# Minibinder variants against a gammaproteobacterial FAD-binding oxidoreductase

Target, an FAD-binding oxidoreductase from Gammaproteobacteria: MKPLLCMMLMCVLSGYTVADTLKPFTTDGCSSFPDGTVHEKTLWKSCCTAHDVSYWKGGTYQQRLEADNALKACVAKVGKPAVAEVMLAGVRVGGSPLWPTEFRWGYGWSYFRWYGELTVEEQGQVETLKP

Starting binder: SPEEERRQRNIAEILAILDKVIEKVSGGMTEELKRAFRNGMKRFLEKDNADILEKILEEFKKEFQ

Folding the sequences together gives this model.
Amino acid sequence: MKPLLCMMLMCVLSGYTVADTLKPFTTDGCSSFPDGTVHEKTLWKSCCTAHDVSYWKGGTYQQRLEADNALKACVAKVGKPAVAEVMLAGVRVGGSPLWPTEFRWGYGWSYFRWYGELTVEEQGQVETLKP
Amino acid sequence: SPEEERRQRNIAEILAILDKVIEKVSGGMTEELKRAFRNGMKRFLEKDNADILEKILEEFKKEFQ
Repeated sequence: MKPLLCMMLMCVLSGYTVADTLKPFTTDGCSSFPDGTVHEKTLWKSCCTAHDVSYWKGGTYQQRLEADNALKACVAKVGKPAVAEVMLAGVRVGGSPLWPTEFRWGYGWSYFRWYGELTVEEQGQVETLKP
Repeated sequence: SPEEERRQRNIAEILAILDKVIEKVSGGMTEELKRAFRNGMKRFLEKDNADILEKILEEFKKEFQ
């Protein structure tokens, strides 16, 4: 075996571990909520996709609040302020990091992270994998 | 069971809070959309663990009560 390949194998066998590892970005639009109306079926789907990027990387409680308010602003901007209020209420409930779901706050990371600043290493992973 | 009854009560309370928000803005939404958001939340909550629902309900009450 070449020396470089042998060194990589020895690191794995010695039990070297990486802290948390960010999963690639995925999105299902607005999840359990509609992406739009009957006549404009994806009218606010892009608002949900932008919100999902923030949720994927996670962070502090304040950052979640800012992401949720940005979702409301985005949906209101497409002319649906009533929908925007309901969506805000929905993500305040359904986006908690307590949910073991693929759209919880911080869903790009392992479950049980809760709220907290990303480390410098974690921020580096976000910059590498962000859409 | 007593645990399932508690879970269903917690789901109903969360849905009642969502229903208050929907009623507050009802003039800006069709009945079809109101049902879609409510049913989406109901399906979401029905997938979950009963232990988590009580903590989430406490947080939700502070924001919307």

All structures and binding changes were predicted computationally, not measured.

## 1. I56V/E63D

Variant I56V/E63D gained predicted affinity over the starting binder and became the current lead. On binder helix 3, the smaller V56 kept isoleucine's contacts with target L98 and W99 and added V93 and S96. D63, like the longer glutamate, formed a hydrogen bond to target Y61 and a salt bridge with R92. Binder E59 also gained polar links to target R64 and Y115. The helix may have seated more closely, although neither edit was isolated.

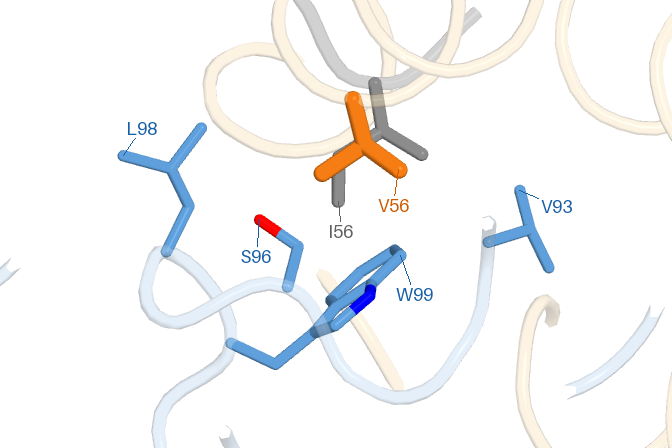
I56V beside target V93, S96, L98 and W99, with the old side chain gray, the new one orange and target residues blue. These views use one predicted model apiece and draw its polar contacts as dashes; some don't hold up in repeat predictions, and the text doesn't count them.

## 2. V25Y/E59I

In the model, V25Y/E59I made the binder far less sticky than the current lead, leaving no reliable bound structure. V25 on helix 1 had rested against target A82 and E85. E59 on helix 3 had paired with target R64 and hydrogen-bonded to S96 and Y115, which an isoleucine side chain cannot do. Losing those bonds, crowding by tyrosine, or both could have been responsible.

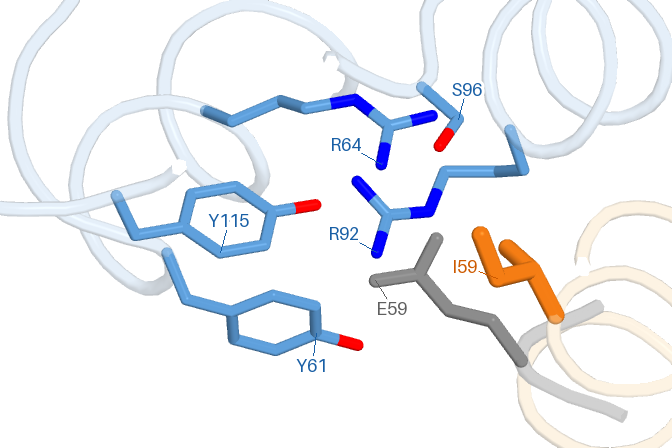
E59I laid onto the earlier design's pose, near target Y61, R64, S96 and Y115.

## 3. L18M/M41F

The predicted interaction of L18M/M41F lost strength against the current lead. On helix 1, M18 packed against target A89, which leucine had only grazed. On helix 2, F41 kept methionine's contacts with target F33 and V93 but lost G90. A rigid ring may fit the shallow surface at this glycine less well than a flexible chain, though M18 could also have contributed.

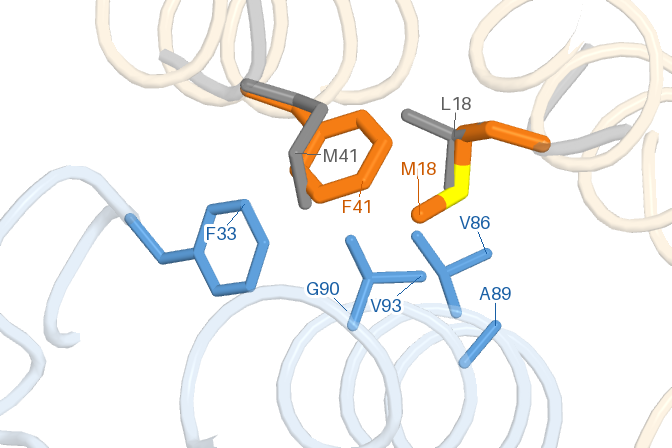
L18M/M41F with target F33, V86, A89, G90 and V93.

## 4. F44W/L53V

With F44W/L53V, engagement with the target was expected to be severely impaired, and the binder could not be placed with confidence. F44 on helix 2 had contacted target G94, W99, T101 and F103, while L53 on helix 3 also met that tryptophan. The larger ring may have crowded the site, or the shorter valine may have withdrawn support from it.

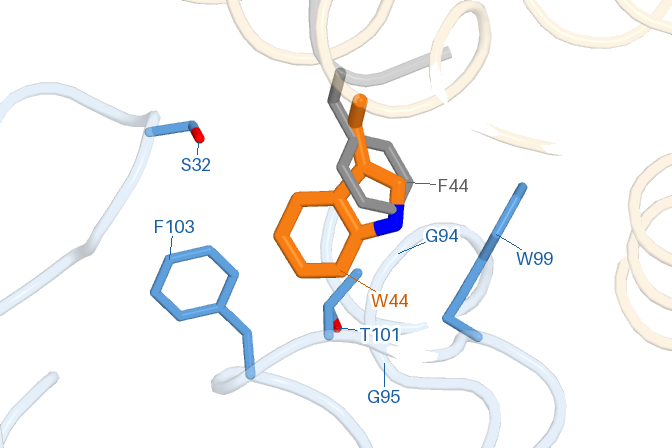
F44W among target G94, W99, T101 and F103.

## 5. I52V/D63A

Variant I52V/D63A showed a large loss of predicted affinity and yielded no dependable complex. Both edits shortened helix 3 side chains. I52 had lain against target L98, W99 and P100, and D63 had bonded to target Y61 and R92. Alanine cannot form those polar links, a plausible cause that could not be separated from reduced packing by valine.

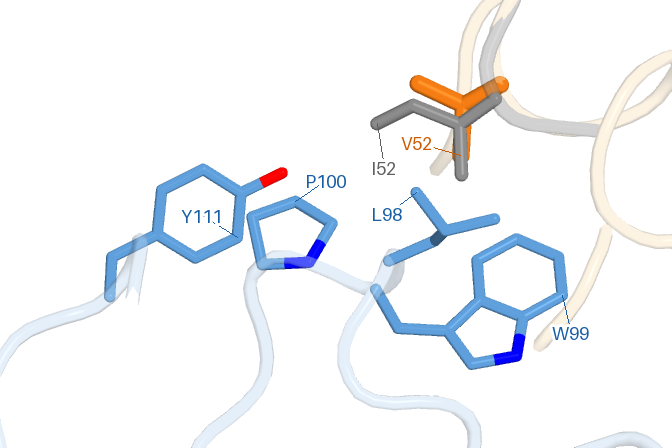
I52V near target L98, W99, P100 and Y111.

## 6. M29L

M29L rendered the binder stickier in the prediction and was carried forward. In the loop between helices 1 and 2, leucine met the same target residues as methionine: A82, V83 and V86. Nearby, binder L33 moved from target W44 to F33 and V83, while other contacts were gained and lost. The less flexible leucine may have suited this hydrophobic patch better.

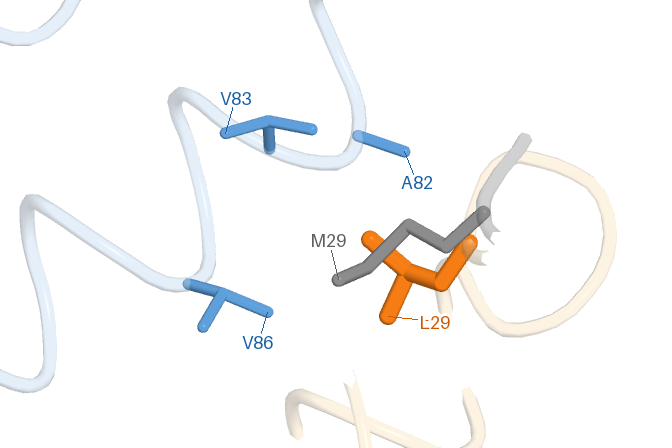
M29L against target A82, V83 and V86.

## 7. F44I

The modelled interaction of the F44I variant roughly kept the strength of the current lead, and the edit was not retained. Isoleucine preserved contacts with target G94, W99 and F103 but lost T101, suggesting that this site did not require an aromatic ring.

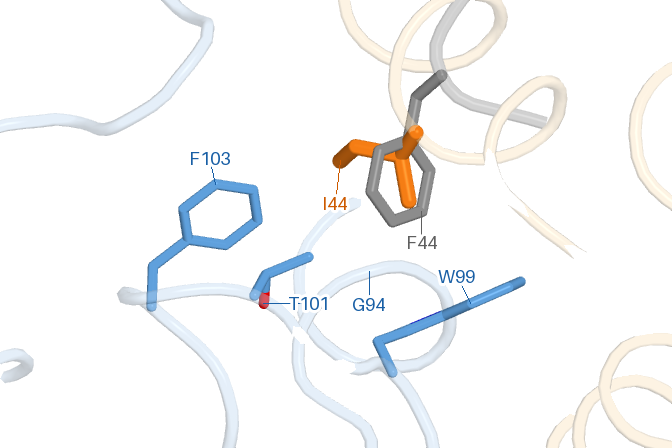
F44I with target G94, W99, T101 and F103.

## 8. F64Y

When the binder took on F64Y, its predicted engagement was enhanced, making this variant the current lead. Near the end of helix 3, F64 had lacked steady target contact in the preceding lead. Tyrosine packed against target A89 and R92 and hydrogen-bonded to the A89 backbone, so its hydroxyl may have helped position the ring.

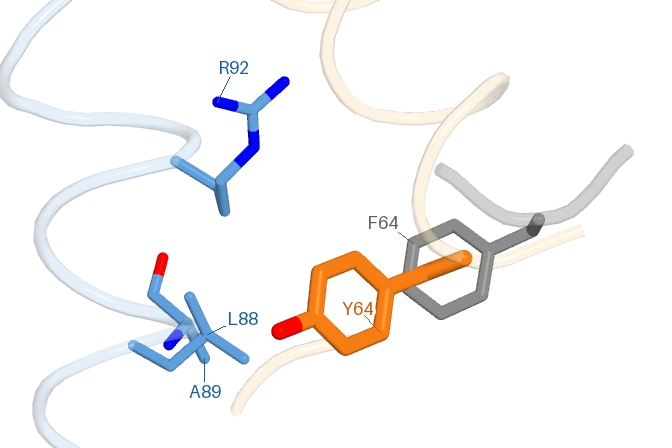
F64Y beside target L88, A89 and R92.

## 9. F44I

F44I, now in the presence of Y64, gave approximate parity in predicted affinity and was set aside. As in step 7, the smaller side chain gave up target T101 while holding G94, W99 and F103.

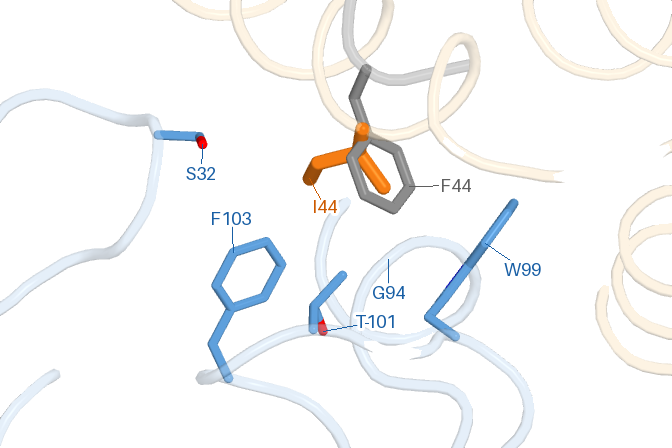
F44I near target S32, G94, W99, T101 and F103.

## 10. L18Y/D63E

L18Y/D63E was computed to make the binder stickier, and both edits were kept. L18 had contacted only target A89, whereas Y18 spread across target V86, A89 and G90 and hydrogen-bonded to the V86 backbone. The restored E63 kept the salt bridge with target R92 and recovered a hydrogen bond to Y61 that aspartate had by then lost. Either broader coverage of the target helix or glutamate's longer reach could explain the gain.

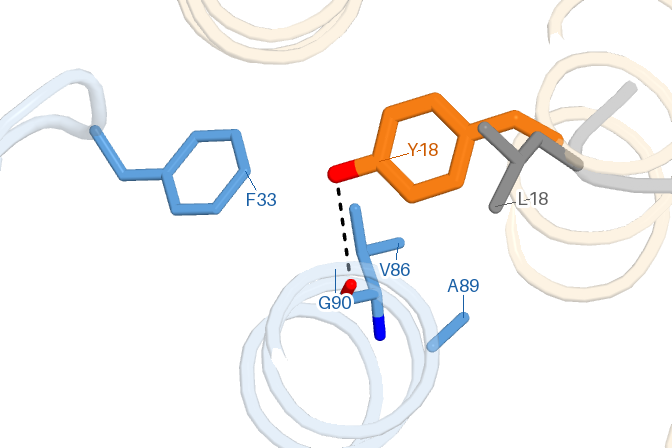
L18Y against target F33, V86, A89 and G90.

## 11. L33K/Y64V

The predicted interaction of L33K/Y64V was far weaker than that of the current lead, with no trustworthy binding arrangement. L33 on helix 2 had touched target P34 and W44, and Y64 had covered target A89 and R92. Lysine brought a charge to a nonpolar patch and valine removed the ring's reach, so either could have been disruptive.

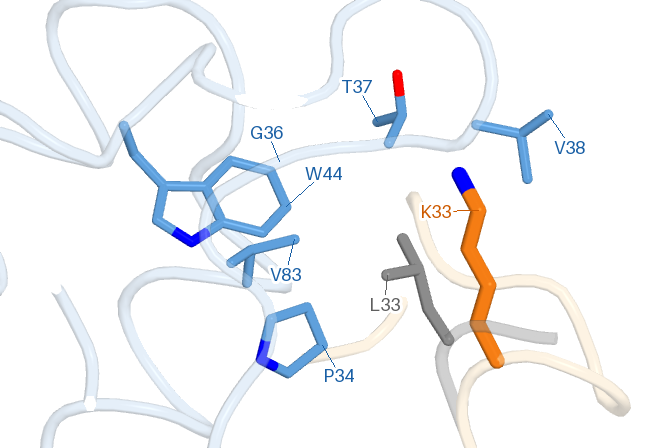
L33K laid onto the earlier design's pose, near target P34, V38, W44 and V83.

## 12. F44A/V56M

With F44A/V56M, predicted engagement was roughly preserved, and the current lead stood. A44 gave up phenylalanine's packing against target G94, W99 and F103, while M56 kept target W99 but lost V93. Binder G40 and R43 formed new hydrogen bonds with target S32, which may have offset the lost packing.

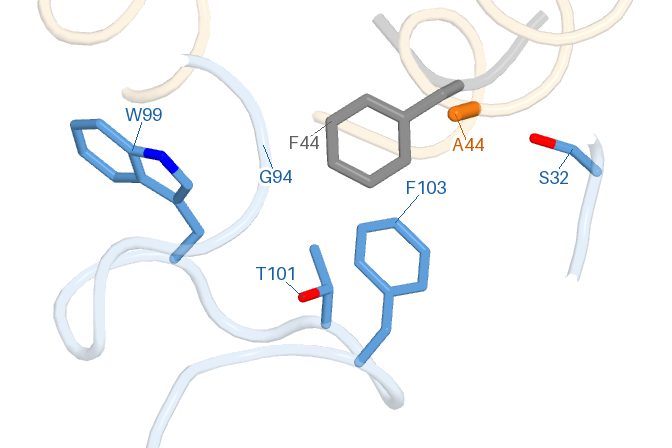
F44A among target S32, G94, W99 and F103.

## 13. F44I/D48G

Variant F44I/D48G gained predicted affinity and became the current lead. I44 retained target G94, W99 and F103 and added S32 and F33. In the loop after helix 2, G48 largely gave up aspartate's contact with target W99. Binder R43 bonded to the target S32 backbone, and binder K47 reached target F103. Because F44I alone had been neutral in earlier leads, glycine may have helped by letting helix 2 settle or by removing a charge beside the tryptophan, but D48G was not tested alone.

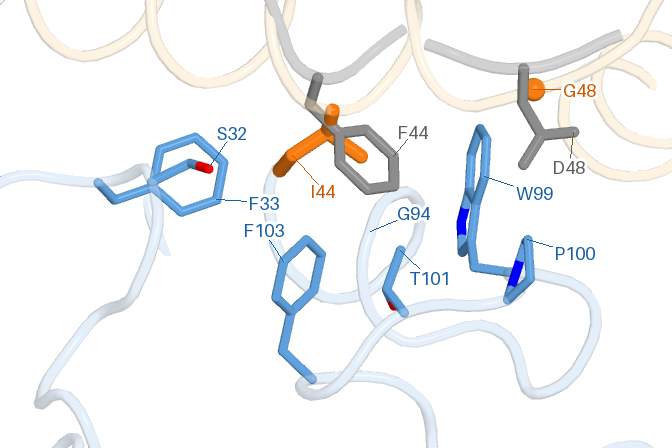
F44I/D48G with target S32, F33, G94, W99 and F103.

## 14. Y18I/G48S

Y18I/G48S left the modelled binder less sticky than the current lead. I18 touched only target A89, losing tyrosine's packing on V86 and G90 and its backbone hydrogen bond. S48 contacted target W99, but binder I44 lost that residue and binder K47 lost target F103. Reduced helix coverage, a less pliable loop, or both may have mattered.

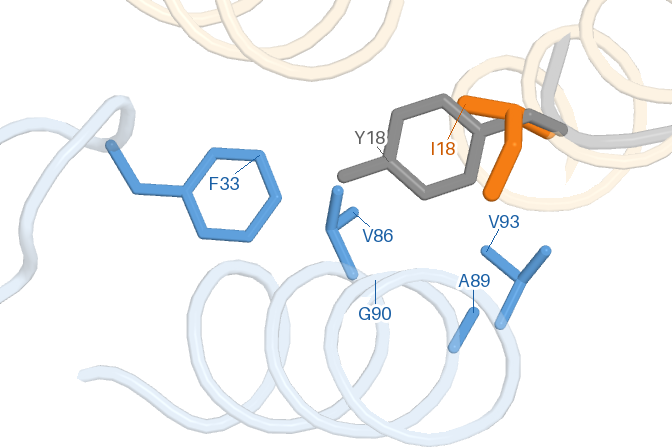
Y18I beside target F33, V86, A89, G90 and V93.

## 15. Y18F/V56I

The computed interaction of Y18F/V56I about matched the current lead, which was retained. F18 covered target V86, A89 and G90 without tyrosine's hydrogen bond and added F33. I56, like valine, met target V93 and W99. This suggested that the ring at binder position 18 mattered more than the hydroxyl.

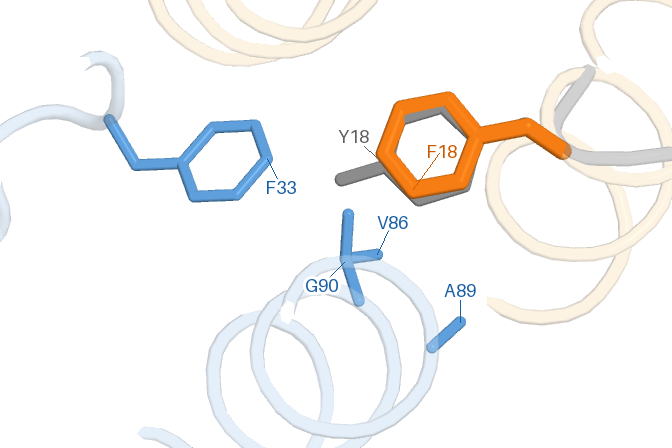
Y18F against target F33, V86, A89 and G90.

## 16. V25W/K55L

On taking V25W/K55L, the binder was expected to engage about as well as before, and neither edit was kept. W25 contacted target A82 and E85 as valine had, and L55 on helix 3 replaced lysine against target L98. The added bulk and hydrophobicity found no new partners.

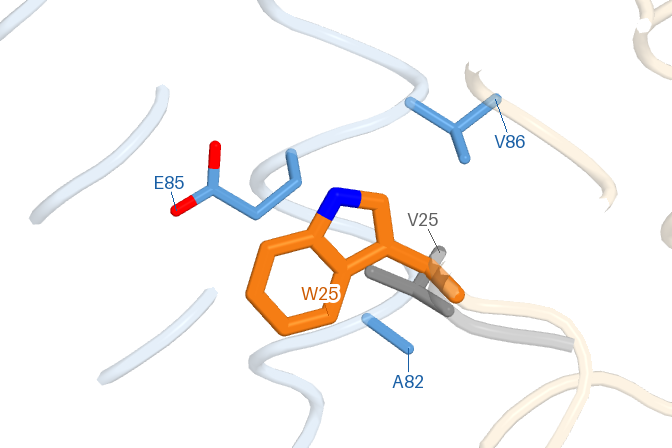
V25W near target A82, E85 and V86.

## 17. V56T

Variant V56T gave near parity in predicted affinity and was not adopted. Threonine, similar in shape to valine, kept the contacts with target V93 and W99. Its hydroxyl appeared to be tolerated, although binder I44 lost contact with target G94 and W99.

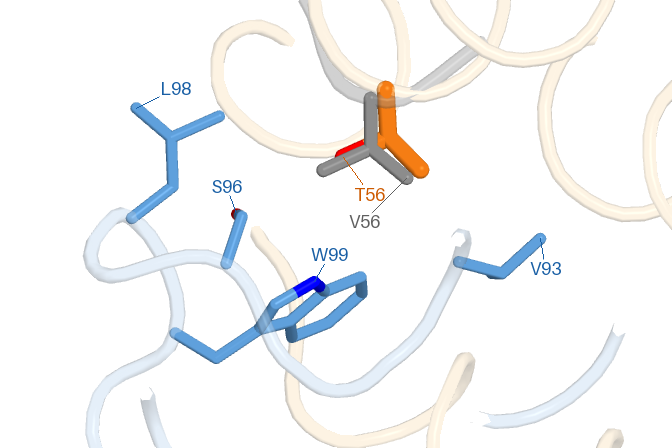
V56T with target V93, S96, L98 and W99.

## 18. K47L/E59F

K47L/E59F made the binder neither clearly more nor less sticky in the model, leaving the current lead in place. On helix 2, L47 only brushed target T101 and F103, where lysine had packed. F59 lay against target W114, which glutamate had scarcely reached. The two changes may have cancelled, or both may have been minor.

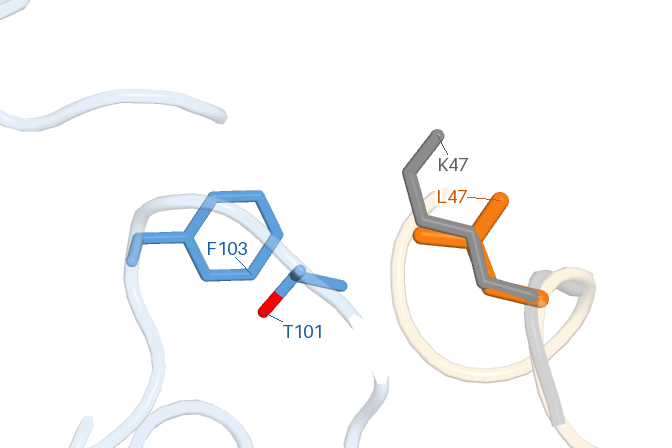
K47L beside target T101 and F103.

## 19. I22L/K47S

The predicted interaction of I22L/K47S stayed close to that of the current lead and did not displace it. On helix 1, L22 met target V86 as isoleucine had. The short S47 lost lysine's packing against target T101 and F103, suggesting that those contacts were dispensable.

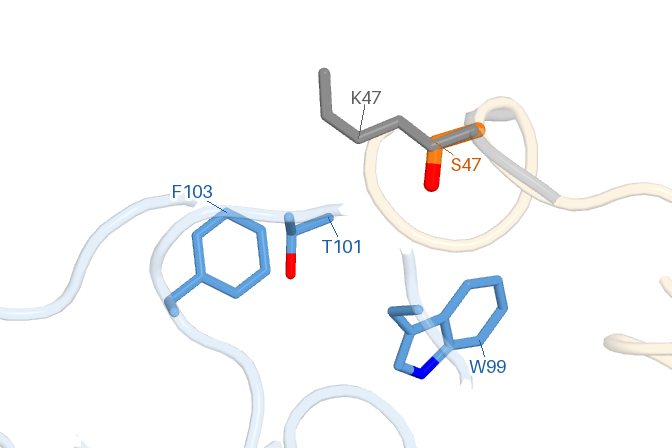
K47S near target W99, T101 and F103.

## The resulting design and the target's preferences

The best design came from step 13 and carried L18Y/M29L/F44I/D48G/I56V/F64Y relative to the start. Its predicted binding was far stronger than the starting binder's, and its interface was modelled with confidence.

Final binder: SPEEERRQRNIAEILAIYDKVIEKVSGGLTEELKRAFRNGMKRILEKGNADILEKVLEEFKKEYQ

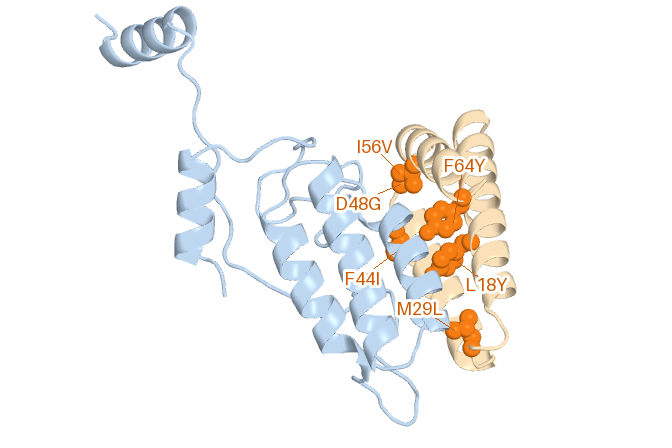
The final complex, with the target pale blue, the binder pale orange and side chains that differ from the start as orange spheres.

The predictions favored broad hydrophobic coverage of the target's helical surface from A82 to G94. On the binder, this meant an aromatic ring at 18, leucine at 29 and tyrosine at 64, supported by the unchanged F37, M41 and F60. Binder L33 covered target P34 and W44, while aliphatic side chains at binder positions 44, 45, 52, 53 and 56 surrounded target W99. Glycine at 48 was favored together with isoleucine at 44. Every lead kept an acidic residue at 63, paired with target R92.

Binder positions 22, 47, 55 and 56 tolerated the substitutions tried, as did 44 when made smaller. Results at 25 and 59 varied with the replacement, its partner edit and the lead. The predictions argued most strongly against variants that put a charge at 33 while removing the ring at 64, enlarged 44 while shortening 53, trimmed 52 while removing the acid at 63, or combined Y25 with I59. They also disfavored a non-aromatic residue at 18 combined with F41 or S48. Each of these losses came from paired edits, so the cautions apply most firmly to the pairs.